Researcher: The target is a DUF1993 domain-containing protein from Agarivorans, and the site spans helices, loops and a stretch of strand.

Target sequence: MTDPKPNKLYQLSVPLFLHYLNQLDELLSDMQLFAEEQGLSEAQLLAAKLADDMFPLGQQISTAIGFSLRCCLPLAGQDIENFSPELISYQSLQQQLHSSVRCLQQLKAEQFEQSTPSNISTQAGFAKLSLSPSEYLQQYMLPNFFFHYTMSYAILRQQGMPLSKQNFDGYHQYPAGFSF

Starting 65-residue minibinder: LERRTAADARELADTRSAEELEEILRGNGLARFLKRLETEEDLRELYFWFLFNGDQALAVPARKR

Backbone model:
């Protein structure tokens, strides 16, 4: 019998989301400056989308933030809660993000050891799913978080924002004086 | 922002007027999704999922196919 497995769910989830939510927070600040420089209104930028039937930028960002809590709260044995605003704006997205980060920071690793249910029920559209904790994290929640996170990045890039992998993951670095 | 449960989101979706829900969705740039709705129930389900779940492919009522 080994005990390291319970700590793996925490280590694979909360720190990962906190890292990428920090990157998203920087994107939120940078996109506001970009919009000002380009003469784009808040409504124009937040309504940008890759296809007519896909969520616009504002909802992509809000949904990405929401997946972090939809992932971590059930793994910690808690009911899902979120901070999604009814009206999406730069300010409400920043408030949603900061409140969600605080919520994640309050989660403790022992909750992922002691309170994780053996199966997590969720809905993917009309499908009712019952997934093991690891499948919930790895096969469902992380891919959907990165789907919306990547859509947010892609929309901003399409709008002309000079983003690179450094903005996306915080690990890439480029030589001084170069912008990609 | 206040902490919101699934029950809180359901209450908002069920108790706001249809006009208010449409206004909020339009104010967020989502007016085109309104054109796919067949019933007021569809509108309330779209709003709930949009606010709480956020799944793109599944926030619009499934086409009867």
């Amino acid at each position: 019998m080994t005990d390291p497995k319970p700590n793996k769910l925490y280590q694979l989830s909360v720190p990962l989301f906190l890292h990428y939510l920090n990157q998203l927070d920087e994107l939120l600040s940078d996109m506001q400056l970009f919009a000002e420089e380009q003469g784009l209104s808040e409504a124009q930028l937040l309504a940008a989308k890759l296809a007519d039937d896909m969520f616009p930028l504002g909802q992509q960002i809000s949904t990405a933030i929401g997946f972090s809590l939809r992932c971590c709260l059930p793994l910690a044995g808690q009911d899902i809660e979120n901070f999604s605003p009814e009206l999406i704006s730069y300010q409400s997205l920043q408030q949603q993000l900061h409140s969600s980060v605080r919520c994640l920071q309050q989660l403790k690793a022992e909750q992922f050891e002691q309170s994780t249910p053996s199966n997590i029920s969720t809905q993917a559209g009309f499908a009712k799913l019952s997934l093991s904790p690891s499948e919930y994290l790895q096969q469902y929640m992380l891919p959907n978080f990165f789907f919306h996170y990547t859509m947010s990045y892609a929309i901003l890039r399409q709008q002309g924002m000079p983003l690179s992998k450094q903005n996306f993951d915080g690990y890439h670095q480029y030589p001084a004086g170069f912008s990609f | 922002l206040e902490r919101r449960t699934a029950a809180d989101a359901r209450e908002l979706a069920d108790t706001r007027s249809a006009e208010e829900l449409e206004e909020i969705l339009r104010g967020n740039g989502l007016a085109r999704f309104l054109k796919r709705l067949e019933t007021e129930e569809d509108l309330r389900e779209l709003y709930f999922w949009f606010l709480f779940n956020g799944d793109q492919a599944l926030a619009v009522p499934a086409r009867k196919r």

Modeller: All structures and binding effects here are computed, not measured. The starting design, our current lead, has no reliable placement on the target.

Researcher: What does Ala6→Leu/Gly54→Val do to the binder?

Modeller: It is predicted to be harmless, with no gain, so the lead stays. Helices 1 and 5 acquire hydrophobic bulk, but the binding mode remains uncertain.

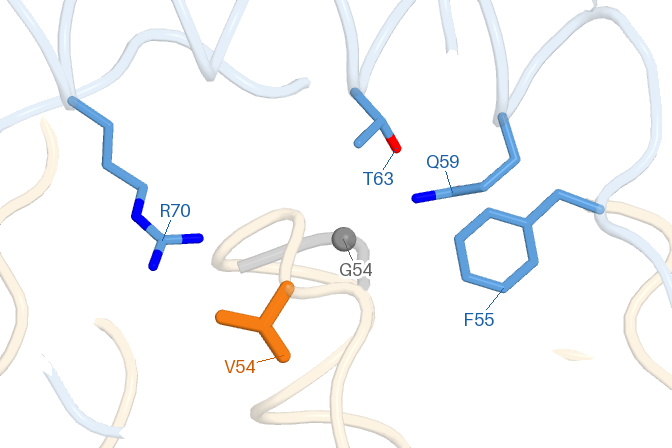
Gly54→Val with target Phe55, Gln59, Thr63 and Arg70; close-ups show old side chains in gray, new ones in orange and target residues in blue. The close-ups each come from a single predicted structure, whose polar contacts are dashed; the text follows the consensus of the predictions, so the two can differ.

Researcher: And Glu2→Arg/Phe52→Ser?

Modeller: Predicted affinity falls. A loop charge reverses and helix 4 loses an aromatic ring, but there are no trustworthy contacts to explain the drop.

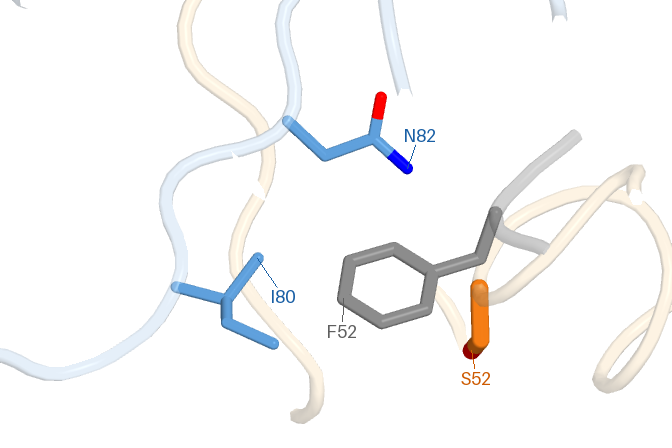
Phe52→Ser with target Ile80 and Asn82.

Researcher: What about Thr5→Asn/Arg32→Ile/Ala62→Leu?

Modeller: It ranks about level and is set aside. The loop position stays polar while helices 3 and 5 become more hydrophobic, without settling how the binder docks.

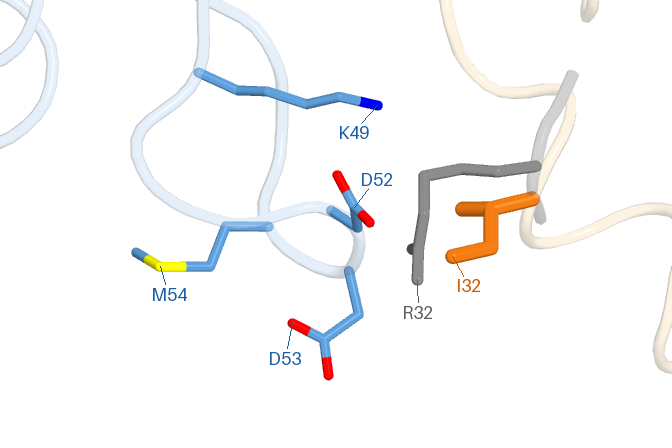
Arg32→Ile with target Lys49, Asp52, Asp53 and Met54.

Researcher: How does Arg32→His/Asp55→Val fare?

Modeller: Predicted affinity is essentially unchanged, so the lead stays. This variant can be placed, however: His32 in helix 3 rests against target Asp53, and Val55 in helix 5 grazes target Phe55.

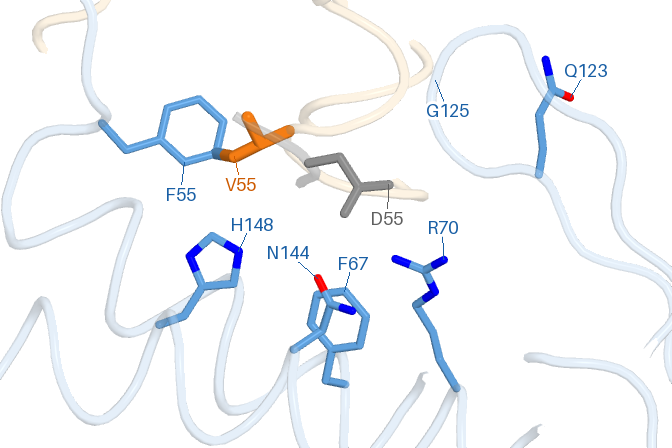
Asp55→Val with target Phe55, Phe67, Arg70 and His148.

Researcher: And Thr5→Leu/Asn28→Ala?

Modeller: It underperforms in silico. The N-terminal loop and helix 2 each lose a side chain capable of hydrogen bonding, though uncertain docking leaves the cause open.

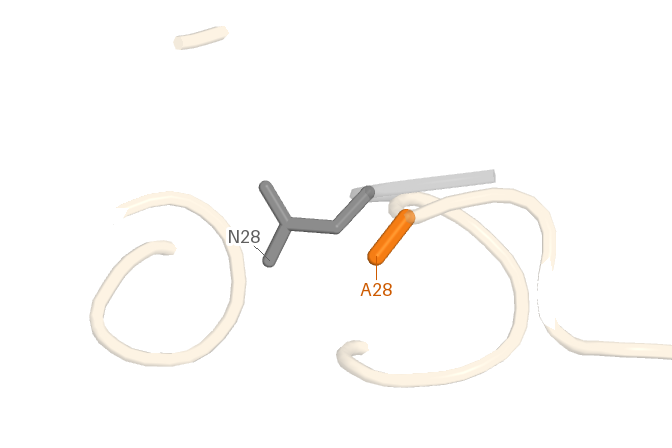
Asn28→Ala, with the old binder overlaid on the new pose.

Researcher: What follows from Arg4→Gln/Phe52→Met?

Modeller: Predicted affinity decreases. The loop loses a positive charge and a flexible chain replaces the ring in helix 4. Neither complex is dependable enough to show why that matters.

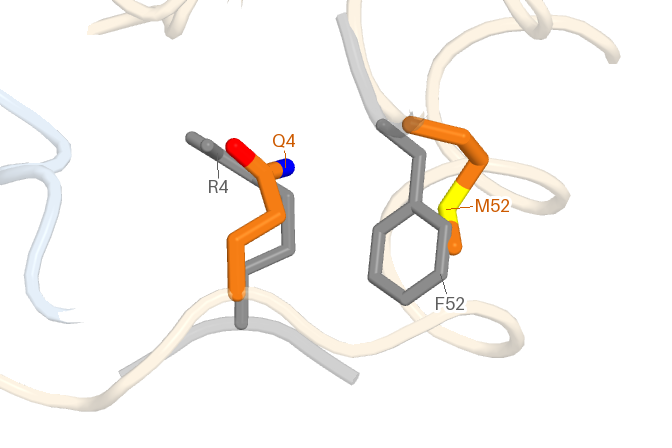
Arg4→Gln/Phe52→Met, with the old binder overlaid on the new pose.

Researcher: And Arg16→Lys/Gln56→Leu?

Modeller: This pair ranks lower. Loop position 16 keeps its charge, while helix 5 trades an amide for a hydrocarbon. Again, no reliable contacts offer an explanation.

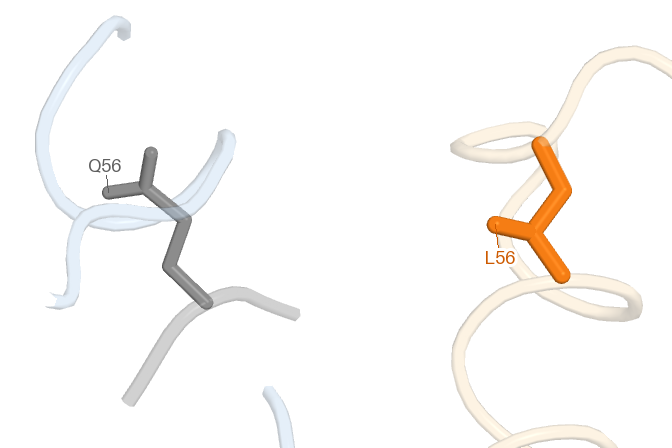
Gln56→Leu, with the old binder overlaid on the new pose.

Researcher: What about Arg32→Ala/Asn53→Asp?

Modeller: Predicted affinity rises sharply, and this becomes the current lead. The previously unplaced binder now docks convincingly: Ala32 sits against target Asp52, and the binder's loop residue Asp53 forms a salt bridge with target Arg70. Replacing a neutral amide with a carboxylate plausibly anchors the loop on that positive charge, while alanine may fit more easily than arginine. Neither substitution is tested alone, so the credit cannot be divided.

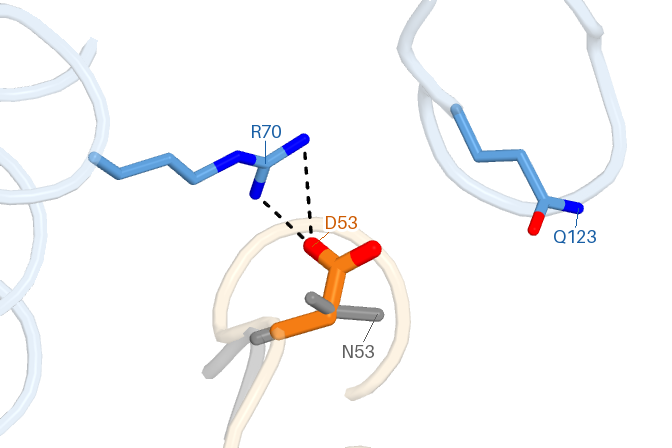
Asn53→Asp with target Arg70 and Gln123.

Researcher: How does Ala9→Ile/Gly27→Ala compare with that lead?

Modeller: It ranks far lower, and the docking becomes uncertain. Neither original residue, in helices 1 and 2 respectively, touches the target consistently. The added bulk might disturb the binder's own packing, but the contacts cannot establish that.

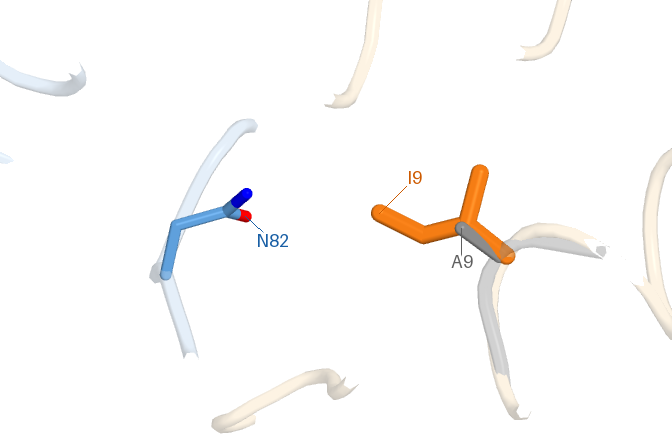
Ala9→Ile with target Asn82.

Researcher: And Glu2→Ser/Ala59→Val?

Modeller: This is predicted to be harmful. Position 2 brushes target Asn82 and Phe83 either way. In helix 5, Val59 loses alanine's light contact with target Phe126, and elsewhere the backbone of binder Leu51 loses its hydrogen bond to target Asn82. Branched valine suits helices less well and may shift the fit.

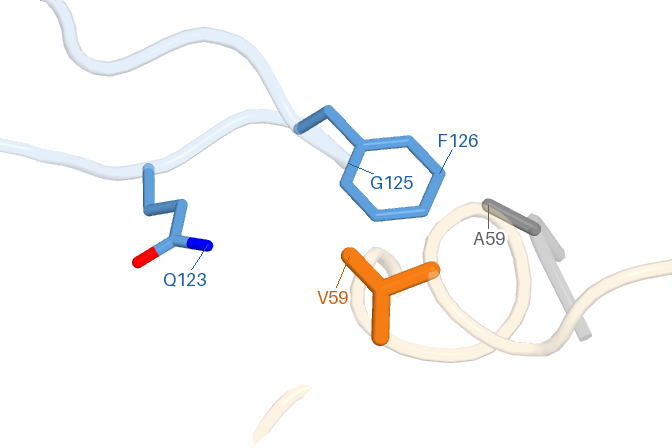
Ala59→Val with target Gln123, Gly125 and Phe126, the old binder overlaid on the new pose.

Researcher: What does Arg16→Glu/Asn28→Asp/Leu58→Ile do?

Modeller: Predicted affinity falls steeply, and no credible placement remains. In the lead, Arg16 forms a salt bridge with target Glu86, Asn28 hydrogen-bonds to the backbone of target Glu86 and Ile88, and Leu58 in helix 5 lies against target Phe147. New negative charges near Glu86 probably repel it, and aspartate lacks asparagine's hydrogen-bond donor. Isoleucine's different branching could also contribute.

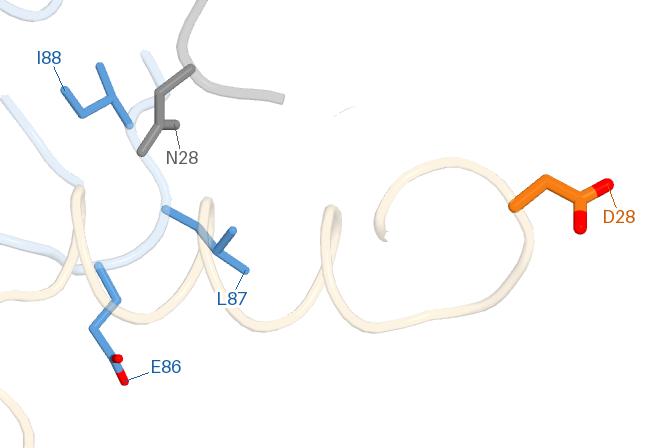
Asn28→Asp with target Glu86, Leu87 and Ile88, the variant overlaid on the earlier pose.

Researcher: And Glu2→Asp/Asp55→Pro?

Modeller: It ranks lower. Position 2 keeps its glancing contacts. Binder Asp55 has a salt bridge to target Arg70 and a hydrogen bond to target Tyr140, whereas proline only skims target Arg70 and Gly125. Binder Ile24 and Phe50 also lose their packing against target Leu87 and Ile88, suggesting that proline's constrained backbone may alter the wider fit.

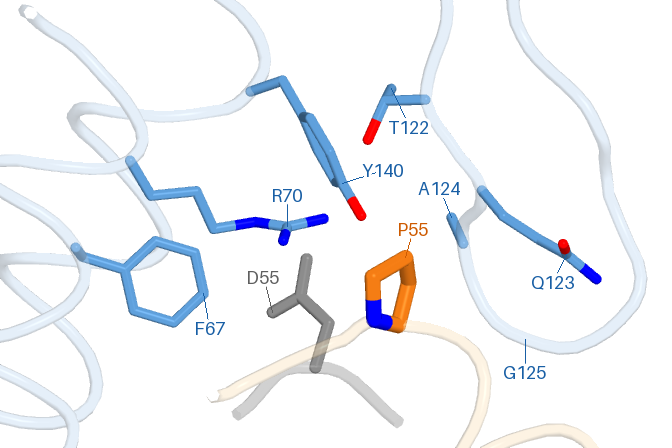
Asp55→Pro with target Phe67, Arg70, Gly125 and Tyr140.

Researcher: What about Phe52→Ile/Gln56→Asp/Leu58→Gly?

Modeller: It underperforms badly in silico and cannot be placed reliably. In the lead, Phe52 nestles against target Ile80 and Asn82, Gln56 against target Gly125, and Leu58 against target Phe147. Shrinking all three likely strips away packing surface, and glycine may also loosen helix 5.

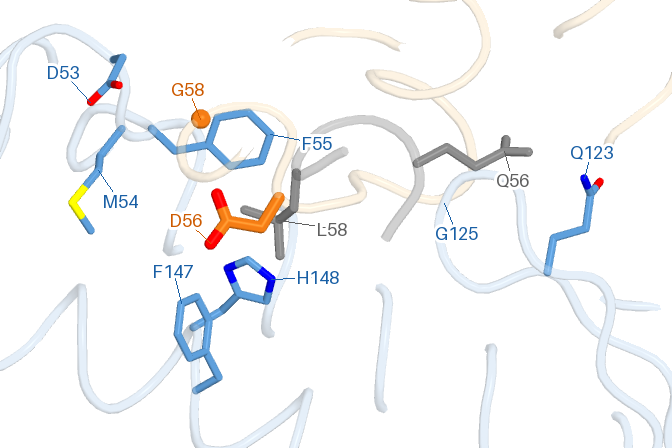
Gln56→Asp/Leu58→Gly with target Phe55, Gln123, Gly125 and Phe147, the variant overlaid on the earlier pose.

Researcher: And Ala6→Glu/Ala9→Ile/Leu46→Phe?

Modeller: Predicted affinity increases, and all three carry forward. Position 6 still grazes target Ile80, Ile9 now just reaches target Asn82, and position 46 in helix 4 still has no steady target partner. The contacts do not explain the gain, especially as binder Gly29 loses a backbone hydrogen bond to target Lys49, Phe52 its packing against target Asn82, and Asp55 its salt bridge to target Arg70. Since Ile9 is tolerated here, Gly27→Ala becomes the likelier cause of that earlier pair's drop, although the accompanying substitutions differ.

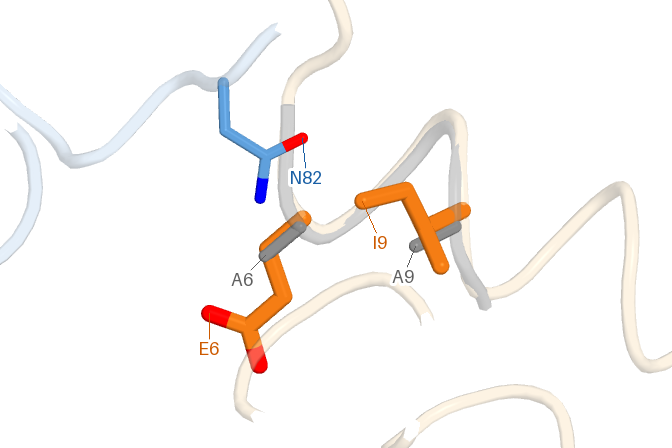
Ala6→Glu/Ala9→Ile with target Asn82.

Researcher: How does Leu1→Ser/Ala32→Gln fare?

Modeller: It outperforms the lead in silico and replaces it. At the N-terminus, Leu1 lies against target Phe83, Pro85, Gln95 and Gln96. Serine stays against Gln95 and hydrogen-bonds to its backbone and to target Ser99, so a small hydroxyl seems to suit this polar patch. Ala32 brushes target Lys49 and Asp52, and Gln32 only the latter. That points toward serine as the contributor, without isolating it.

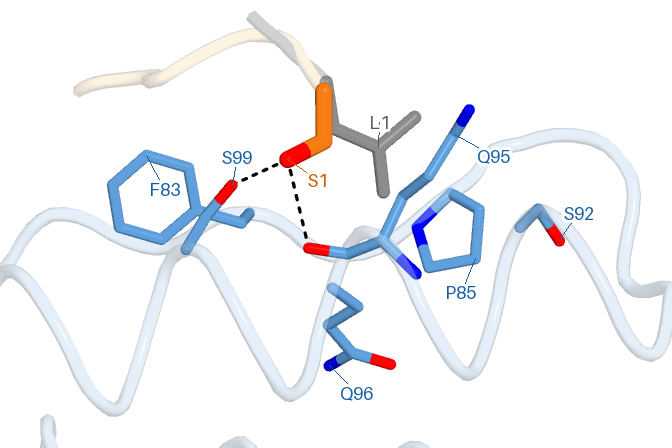
Leu1→Ser with target Phe83, Pro85, Gln95, Gln96 and Ser99.

Researcher: And Ser1→Met/Arg4→Met?

Modeller: Predicted affinity decreases greatly. Met1 loses serine's hydrogen bonds and scarcely reaches target Gln95. Met4 retains the backbone pairing with target Asn82, but loses arginine's salt bridge to target Glu86 and hydrogen bond to the backbone of target Ser84. Binder Ile9 and Ala59 gain packing while Thr5 and Phe52 lose some. Methionine's nonpolar surface apparently cannot replace those polar links.

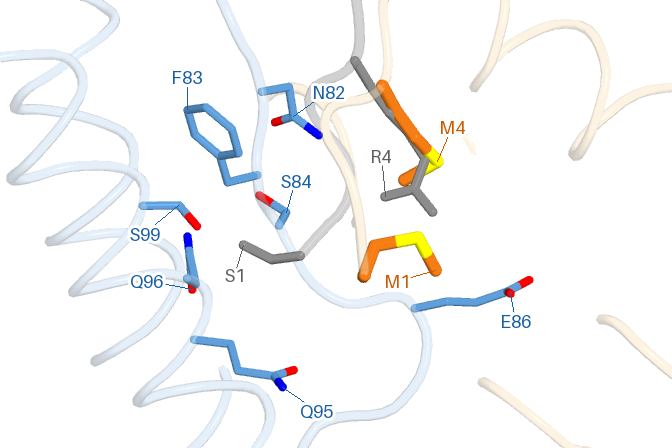
Ser1→Met/Arg4→Met with target Asn82, Ser84, Glu86, Gln95 and Ser99.

Researcher: Which design ranks highest overall?

Modeller: The one carrying Leu1→Ser/Ala6→Glu/Ala9→Ile/Arg32→Gln/Leu46→Phe/Asn53→Asp. It ranks far above the start, with a confidently predicted interface.

Its sequence: SERRTEADIRELADTRSAEELEEILRGNGLAQFLKRLETEEDLREFYFWFLFDGDQALAVPARKR

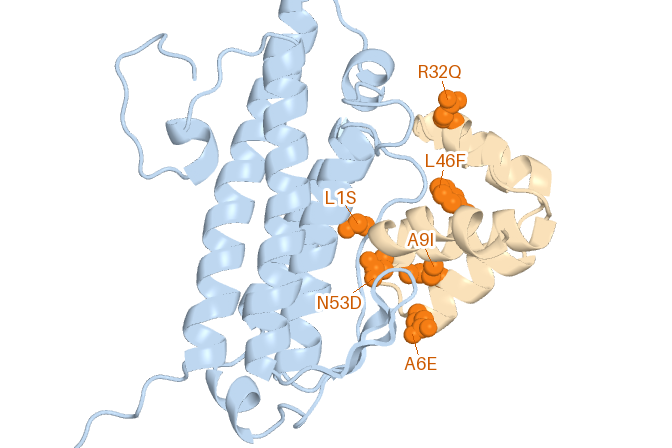
The final complex, with the target pale blue, the binder pale orange and side chains that differ from the start as orange spheres.

Researcher: What does this target want from a binder?

Modeller: The predictions favor complementary charges: an acidic residue at binder position 53 for target Arg70, and arginines at 4 and 16 for target Glu86. They also favor neutral hydrogen-bonding side chains, with Ser1 meeting target Gln95 and Ser99, Asn28 the target backbone at Glu86 and Ile88, and Gln56 that at Gln123 and Gly125.

For packing, they favor an aromatic ring at binder position 52, against target Arg70 and Ile80, and leucine at 58. In the final model, Leu58 joins binder Leu30 and Phe33, neither of them varied, around target Phe55.

They disfavor acidic side chains near target Glu86, methionines at binder positions 1 and 4, proline at 55, smaller residues at 52 and 58, and possibly added bulk at 27 or 59. Because every variant combines substitutions, each preference remains an inference.